The target was Nodulin-13 from Medicago truncatula.

Target sequence: MGVITSESEYVSSLSAEKLYRGIVEDGNIIYPKALPRFIEKAETLEGDGGPGTIKKLTFVGDFGSTKQHIDMVDRENCAYTYSVYEGIALSDQPLEKIVFEFKLVPTPEEGCIVKSTTKYYTKGDDIELSKDYLEAGIERFEGFTKAVESFLLANPDYNKDSN

Starting minibinder sequence: QEEFSFAEVAREAKEELMEKYGYSKKDIDLAFYELVGSGISSNIDEKEELRETLLEDLLKILSQ

The two are predicted to dock like this:
């Protein structure tokens, strides 16, 4: 079993705390609103948000779903890790699982650096993944994250209902 | 409520890809998943234009 690691980062004007809360704590509410043409529903199937929690994203138009198994939640450092073991993210590739990690690092300009690491656990040691597949994974993670960021910037009073 | 449902547009595009182009549901679902993060224009509000744009984007991925 091998591991292929893909890394990326970008700078957000939104604070690490606000973006982390939106992605990690309020994602079930925010994702369908931030990506209404892709995400029909986001829900927690099992758990309370900590390690062992299972979350599900359902795509519009019967285009499938993905389940996220939460591995680590670190609010103090704005870090989060989850794994996907099956479904459309893996279905054409010789993968055991994909592990998604991110950390939001505050910047002096009151925003944050969004650092992401994706680890692809392959079924054999000499397996390669196409550049297009790896790039799509980076673009997808950044696309979801930027959509949450844009929603939060457009809706600064969002958290009044989540008290 | 709105002029049209995006879910209906997406379903119609999937049906055309299966019926006219012969792609499997699995491959179409994978193409849609790849497309989700790459930036489909959200400012298209005309049903036929949106359906054609979605179809074109999915075909581009499927034909790779």
């Amino acid at each position: 079993m091998g591991v292929i690691t893909s890394e990326s980062e970008y700078v957000s004007s939104l604070s690490a705390e606000k973006l982390y809360r939106g992605i990690v704590e309020d994602g079930n509410i925010i994702y369908p609103k931030a990506l209404p043409r892709f995400i029909e529903k986001a829900e927690t199937l099992e758990g309370d948000g900590g390690p062992g929690t299972i979350k599900k994203l359902t795509f519009v138009g019967d285009f499938g779903s993905t389940k996220q198994h939460i591995d680590m939640v670190d609010r103090e450092n704005c870090a989060y890790t989850y794994s996907v073991y099956e479904g459309i993210a893996l279905s054409d590739q010789p993968l055991e699982k994909i592990v998604f990690e991110f950390k939001l690092v505050p910047t002096p300009e009151e925003g944050c650096i969004v650092k992401s690491t994706t680890k692809y656990y392959t079924k054999g040691d000499d397996i390669e993944l196409s550049k297009d597949y790896l790039e799509a994974g980076i673009e997808r993670f950044e696309g979801f994250t930027k959509a949450v960021e844009s929603f939060l910037l457009a809706n600064p009073d969002y958290n009044k209902d989540s008290n | 409520q709105e002029e049209f449902s995006f879910a209906e547009v997406a379903r119609e595009a999937k049906e055309e890809l299966m019926e006219k182009y012969g792609y499997s549901k699995k491959d179409i679902d994978l193409a849609f998943y790849e497309l989700v993060g790459s930036g489909i224009s959200s400012n298209i509000d005309e049903k036929e234009e949106l359906r054609e744009t979605l179809l074109e984007d999915l075909l581009k991925i499927l034909s790779q």

None of these binders was made or tested, and all structures and binding effects described here are computed predictions.

## Variant 1: Glu34Lys

Glu34Lys made predicted binding stronger than that of the starting design. Glu34, in the binder's second helix, had only grazed the target's Arg140, whereas lysine formed a salt bridge with target Asp92. The binder's Lys26 lost its own bridge to Asp92, so the pairing simply changed hands, and the benefit may have come from a more positive surface near that acidic residue. This variant became the parent.

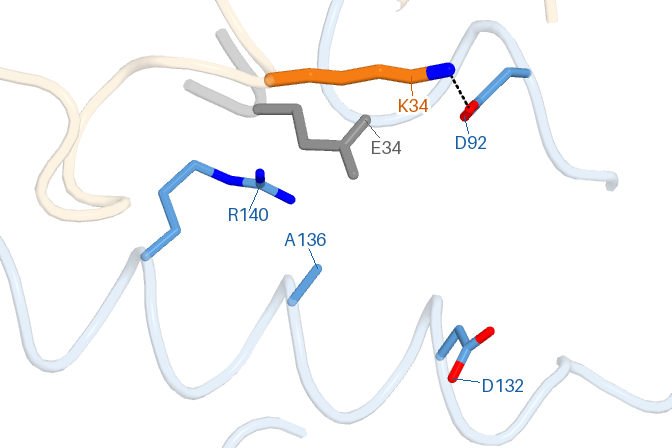
Glu34Lys, with the old side chain in gray, the new one in orange, and target residues Asp92, Asp132, Ala136 and Arg140 in blue. Only one of the repeated predictions is pictured each time, with dashes for its possible hydrogen bonds; the discussion ignores those that don't recur across predictions.

## Variant 2: Phe6Met + Asp29Val

Phe6Met + Asp29Val was expected to enhance affinity slightly. In the first helix, Met6 lay against target Arg37 and Val60, as the phenylalanine had. In the second, Val29 kept the aspartate's contact with target Phe63 and also reached Ile88. Elsewhere, binder Ala10 met target Val60, binder Lys14 hydrogen-bonded to the backbone of target Gly61, and binder Lys25 paired with target Asp62, although the recently gained Lys34 salt bridge disappeared.

Replacing a charge with a small hydrophobic group plausibly suited the nonpolar Phe63 and Ile88, but neither change was tried alone. Both were carried forward.

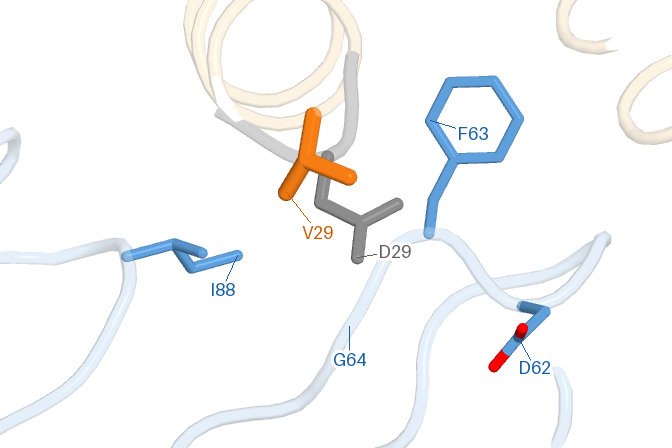
Asp29Val beside target residues Asp62, Phe63, Gly64 and Ile88.

## Variant 3: Ser42Lys

Ser42Lys left predicted binding essentially unchanged. The serine, in the loop after the second helix, had made only marginal contact with target Arg37, and the lysine formed a backbone hydrogen bond to it. Such a bond makes no use of the lysine's charge, which may explain why the longer side chain brought no advantage. The parent was retained.

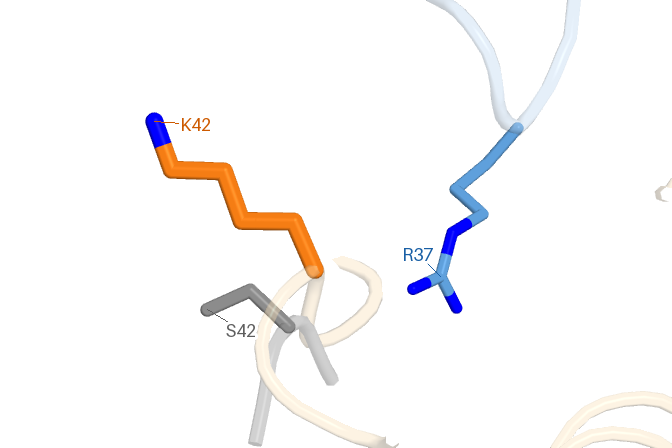
Ser42Lys and the target's Arg37.

## Variant 4: Ile40Thr

Ile40Thr was expected to have little effect on affinity. Isoleucine at this loop position had rested against target Phe38, while the smaller, more polar threonine merely brushed Arg37. The binder's Ile44 and Leu50 lost their contacts with Arg37, and its Ser38 gained one with target Glu139. These shifts, mostly losses, did not explain the neutral result. The change was not kept.

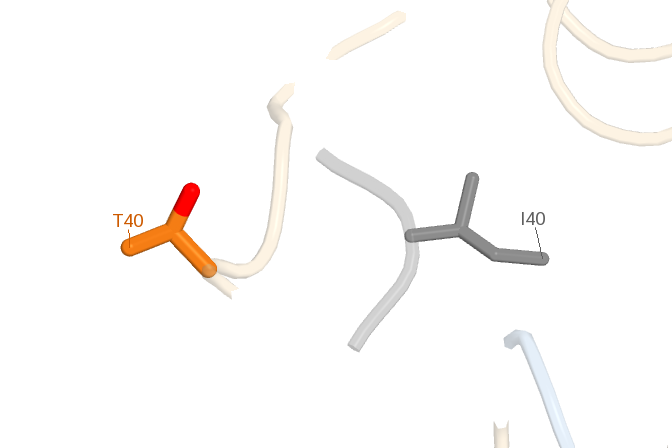
Ile40Thr, with the old binder laid onto the new pose and no target residue near enough to be drawn.

## Variant 5: Ser41Phe

With Ser41Phe, predicted binding was stronger. The loop serine had offered only a backbone hydrogen bond to target Arg37. Phenylalanine preserved that bond and added side-chain contact with both Arg37 and the neighboring Phe38. An aromatic ring can sit favorably against an arginine or another ring, so covering this part of the target probably accounted for the gain. This variant became the new parent.

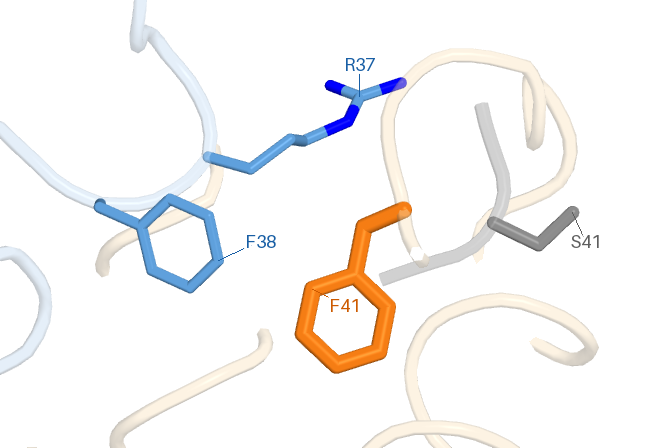
Ser41Phe next to target residues Arg37 and Phe38.

## Variant 6: Gly37Ala

Gly37Ala made predicted binding far weaker. Just beyond the second helix, the glycine had been in faint contact with target Leu35, Phe38, Gly143 and Phe144. Alanine pressed against Arg140 and Gly143 in a target helix. Some contacts formed elsewhere, but binder Val36 lost target Arg140, binder Ala10 lost target Val60, and the Lys25 salt bridge to target Asp62 broke.

The binder probably approached so closely here that even a methyl group displaced it, though the loop may also have needed a backbone conformation that favors glycine. The parent kept Gly37.

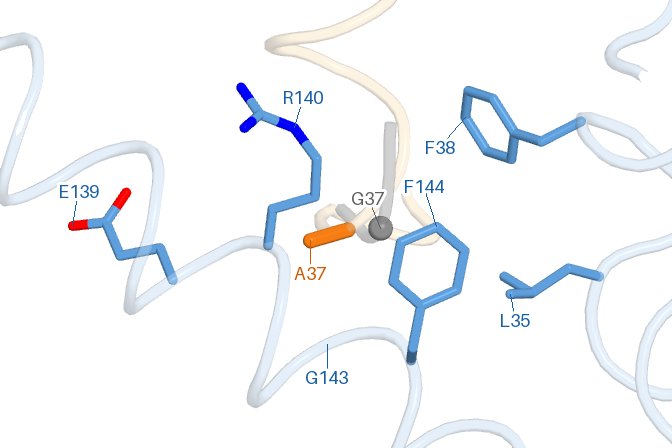
Gly37Ala among target residues Leu35, Phe38, Glu139, Arg140, Gly143 and Phe144.

## Variant 7: Tyr33Phe

Tyr33Phe was expected to reduce affinity. From the second helix, either ring contacted target Phe59, Ile88, Ala89 and Arg140, and the backbone hydrogen bond to Arg140 survived. Farther away, binder Lys25 lost its bridge to target Asp62, while binder Leu30 reached target Ile88. The result suggested a role for the tyrosine hydroxyl, but the contacts did not reveal what it was. Tyrosine stayed.

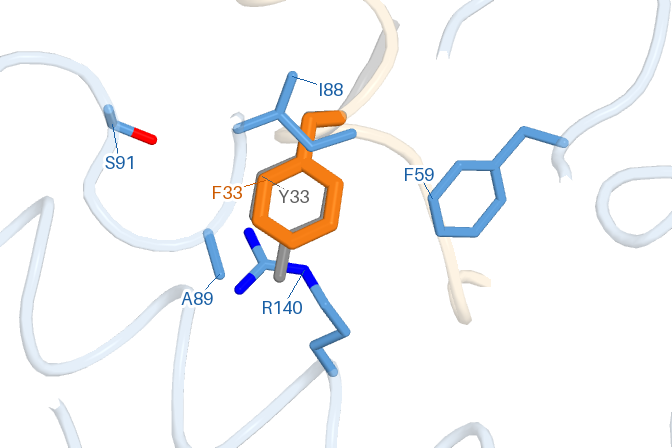
Tyr33Phe with target residues Phe59, Ile88, Ala89, Ser91 and Arg140.

## Variant 8: Val29Phe

Predicted binding was weaker with Val29Phe. Valine had spanned target Phe63 and Ile88, whereas phenylalanine lay against Asp62 and Phe63. The binder's Lys14 and Lys25 both lost their salt bridges to Asp62, and Lys14 also lost its hydrogen bond to that residue's backbone. The larger ring appeared to intrude on this polar network while giving up a hydrophobic partner. The change was dropped.

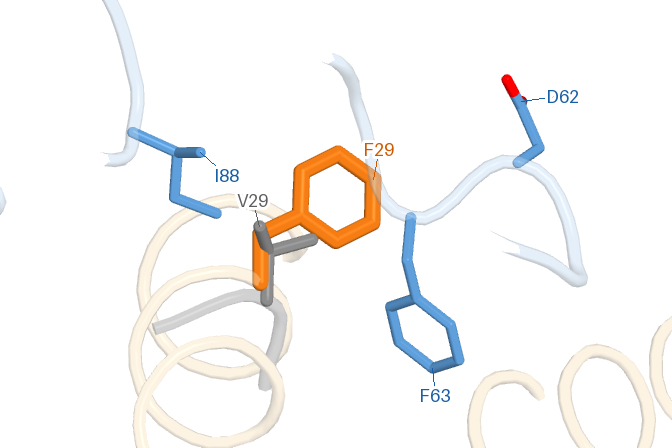
Val29Phe near target residues Asp62, Phe63 and Ile88.

## Variant 9: Leu35Met

Leu35Met gave slightly weaker predicted binding. At the end of the second helix, both side chains only skimmed target Phe38. Nearby, binder Leu30 traded target Ser91 for Ile88, binder Tyr33 gained target Thr66, and binder Phe32 lost target Val60. The small penalty may have been indirect, as nothing at position 35 itself explained it. Leucine was retained.

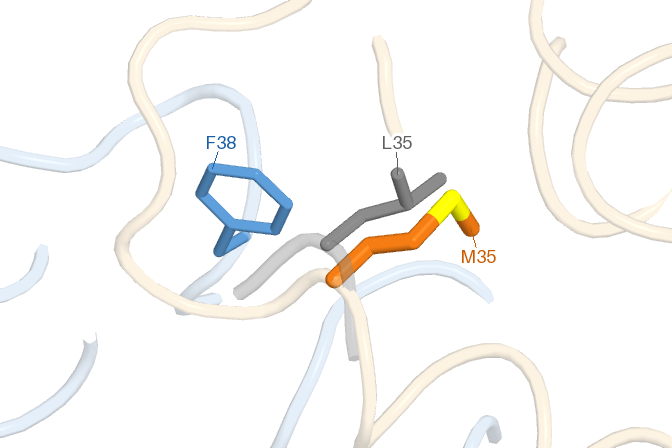
Leu35Met and the target's Phe38.

## Variant 10: Val29Arg + Tyr33Trp

Together, Val29Arg + Tyr33Trp were expected to reduce affinity. Both second-helix positions kept their target partners: Phe63 and Ile88 for Arg29, and Phe59, Ile88, Ala89 and Arg140 for Trp33. The losses lay elsewhere, in binder Ala10's contact with target Val60, binder Lys14's hydrogen bond to the target Asp62 backbone, and binder Lys26's salt bridge with target Asp92. The added bulk may have shifted the helices, but the cost could not be assigned to either change. Neither was kept.

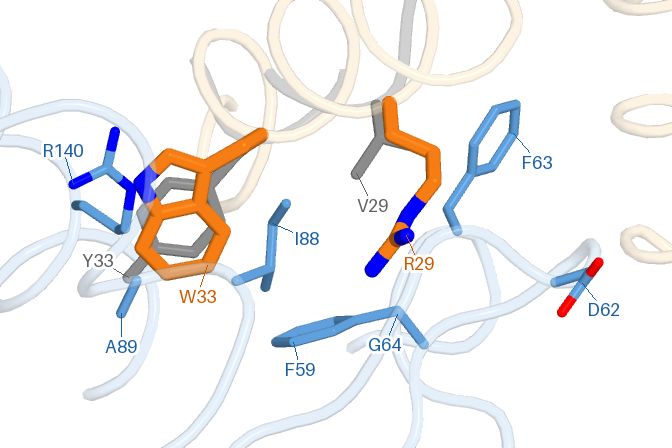
Val29Arg + Tyr33Trp with target residues including Phe59, Asp62, Phe63, Ile88 and Arg140.

## Variant 11: Val29Asn + Phe41Ala

Val29Asn + Phe41Ala led to weaker predicted binding. The polar Asn29 still touched target Phe63 but no longer Ile88. In the loop, Ala41 held the backbone hydrogen bond to target Arg37 but lacked the ring's contacts with Arg37 and Phe38. Binder Ile40 came against Phe38, while binder Lys14 and Lys25 lost their salt bridges to target Asp62. Each change removed nonpolar contact, so either could have contributed. The parent stood.

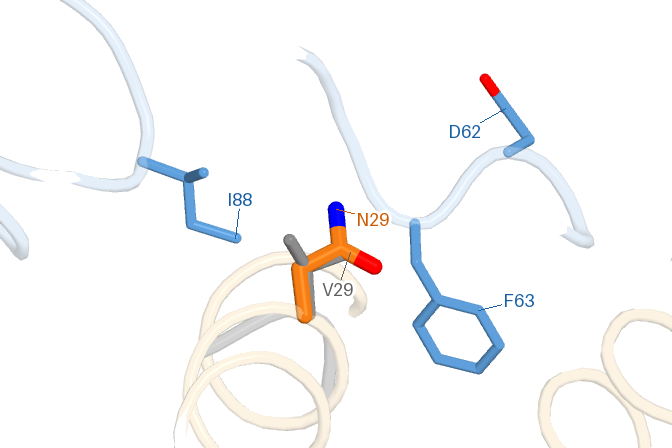
Val29Asn alongside target residues Asp62, Phe63 and Ile88.

## Variant 12: Ile28Val + Phe41Ala

For Ile28Val + Phe41Ala, predicted binding was weaker than the parent's. Val28, in the second helix, preserved the isoleucine's contact with target Phe63. Ala41 again kept only its backbone bond to target Arg37, and binder Ile40 again met target Phe38. Given the earlier gain from Ser41Phe alone, losing the ring was the likelier cause, although a cost from shortening Ile28 could not be excluded. Both changes were discarded.

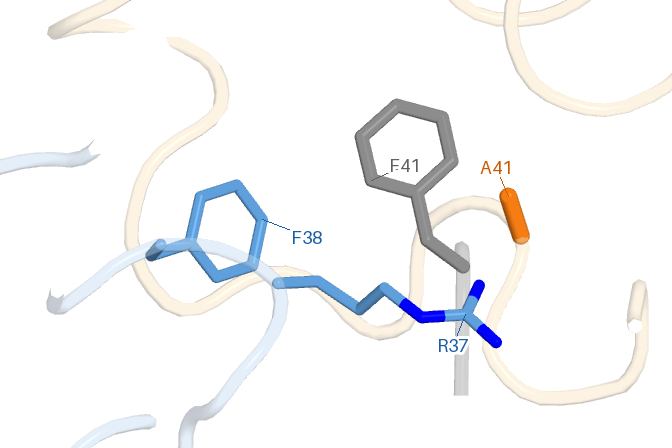
Phe41Ala beside target residues Arg37 and Phe38.

## Variant 13: Glu2Leu

Glu2Leu was expected to enhance affinity by a small margin. Near the binder's amino terminus, the glutamate had made no consistent contact with the target. Leucine settled against target Arg37, while binder Leu50 lost contact with the same residue. A leucine can cover the nonpolar stem of an arginine, and the exchange of one contact for another may explain why the gain was modest. This variant became the parent.

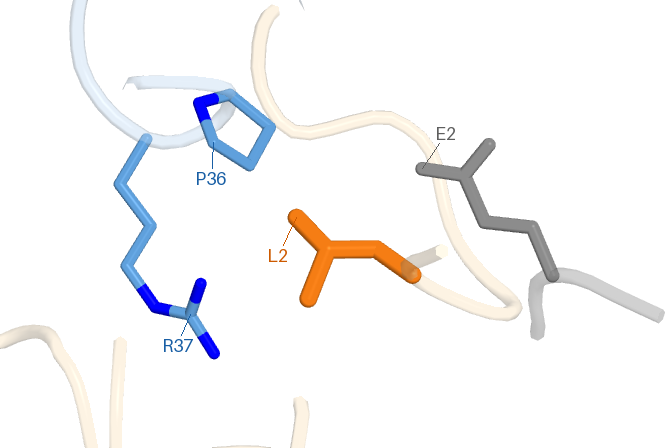
Glu2Leu near target residues Pro36 and Arg37, with the old binder laid onto the new pose.

## Variant 14: Ser38Thr

After Ser38Thr, predicted binding was about the same. The loop serine had lightly touched target Phe38, and threonine made similarly faint contact with Phe38 and Glu139. Binder Leu30 and Leu58 gained contacts with target Asp92 and Phe63, respectively, without evident benefit. The extra methyl group seemingly found little to cover, and the change was not adopted.

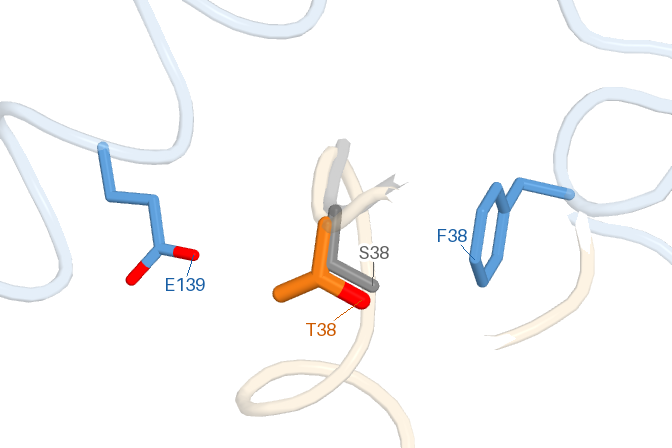
Ser38Thr with target residues Phe38 and Glu139.

## The resulting design

Variant 13 was the best overall, carrying Glu2Leu + Phe6Met + Asp29Val + Glu34Lys + Ser41Phe. Its predicted binding was far stronger than that of the starting design, and its interface was modelled with confidence.

Final sequence: QLEFSMAEVAREAKEELMEKYGYSKKDIVLAFYKLVGSGIFSNIDEKEELRETLLEDLLKILSQ

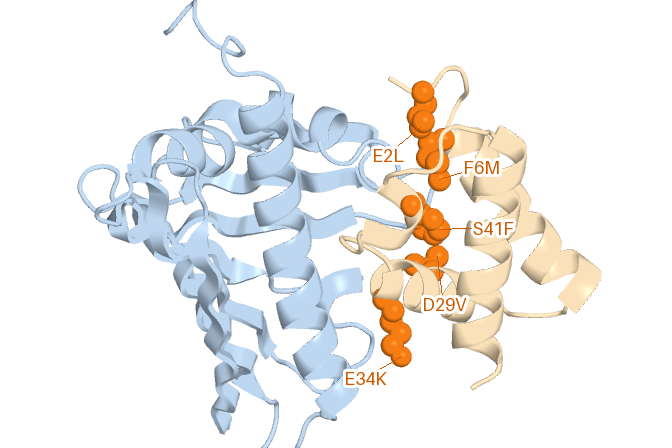
The whole final complex, with the target in pale blue, the binder in pale orange, and side chains that differ from the start as orange spheres.

## What the predictions favor

The predictions favored a hydrophobic core in which binder Phe32, Tyr33 and Val36 together covered target Phe38, Phe59, Val60, Phe63, Ile88, Ala89, Arg140 and Phe144, with binder Ala10, Ile28 and Val29 also gathered around Phe63. Tyrosine was preferred at binder position 33, and compact, nonpolar valine fared best at 29. Around target Arg37 and Phe38, the models rewarded an aromatic ring at binder position 41 and, more modestly, leucine at 2, alongside backbone hydrogen bonds from binder residues 41 and 44.

Complementary charges bordered this core: binder Lys14 and Lys25 paired with target Asp62, binder Lys26 with target Asp92, and binder Asp45 with target Arg37. Lysine was also preferred to glutamate at binder position 34, although its salt bridge did not persist.

The predictions argued against placing a bulky side chain at binder position 29, removing the Tyr33 hydroxyl, or trimming the Phe41 ring. Most of all, they favored keeping glycine at binder position 37, where even alanine was expected to reduce affinity sharply.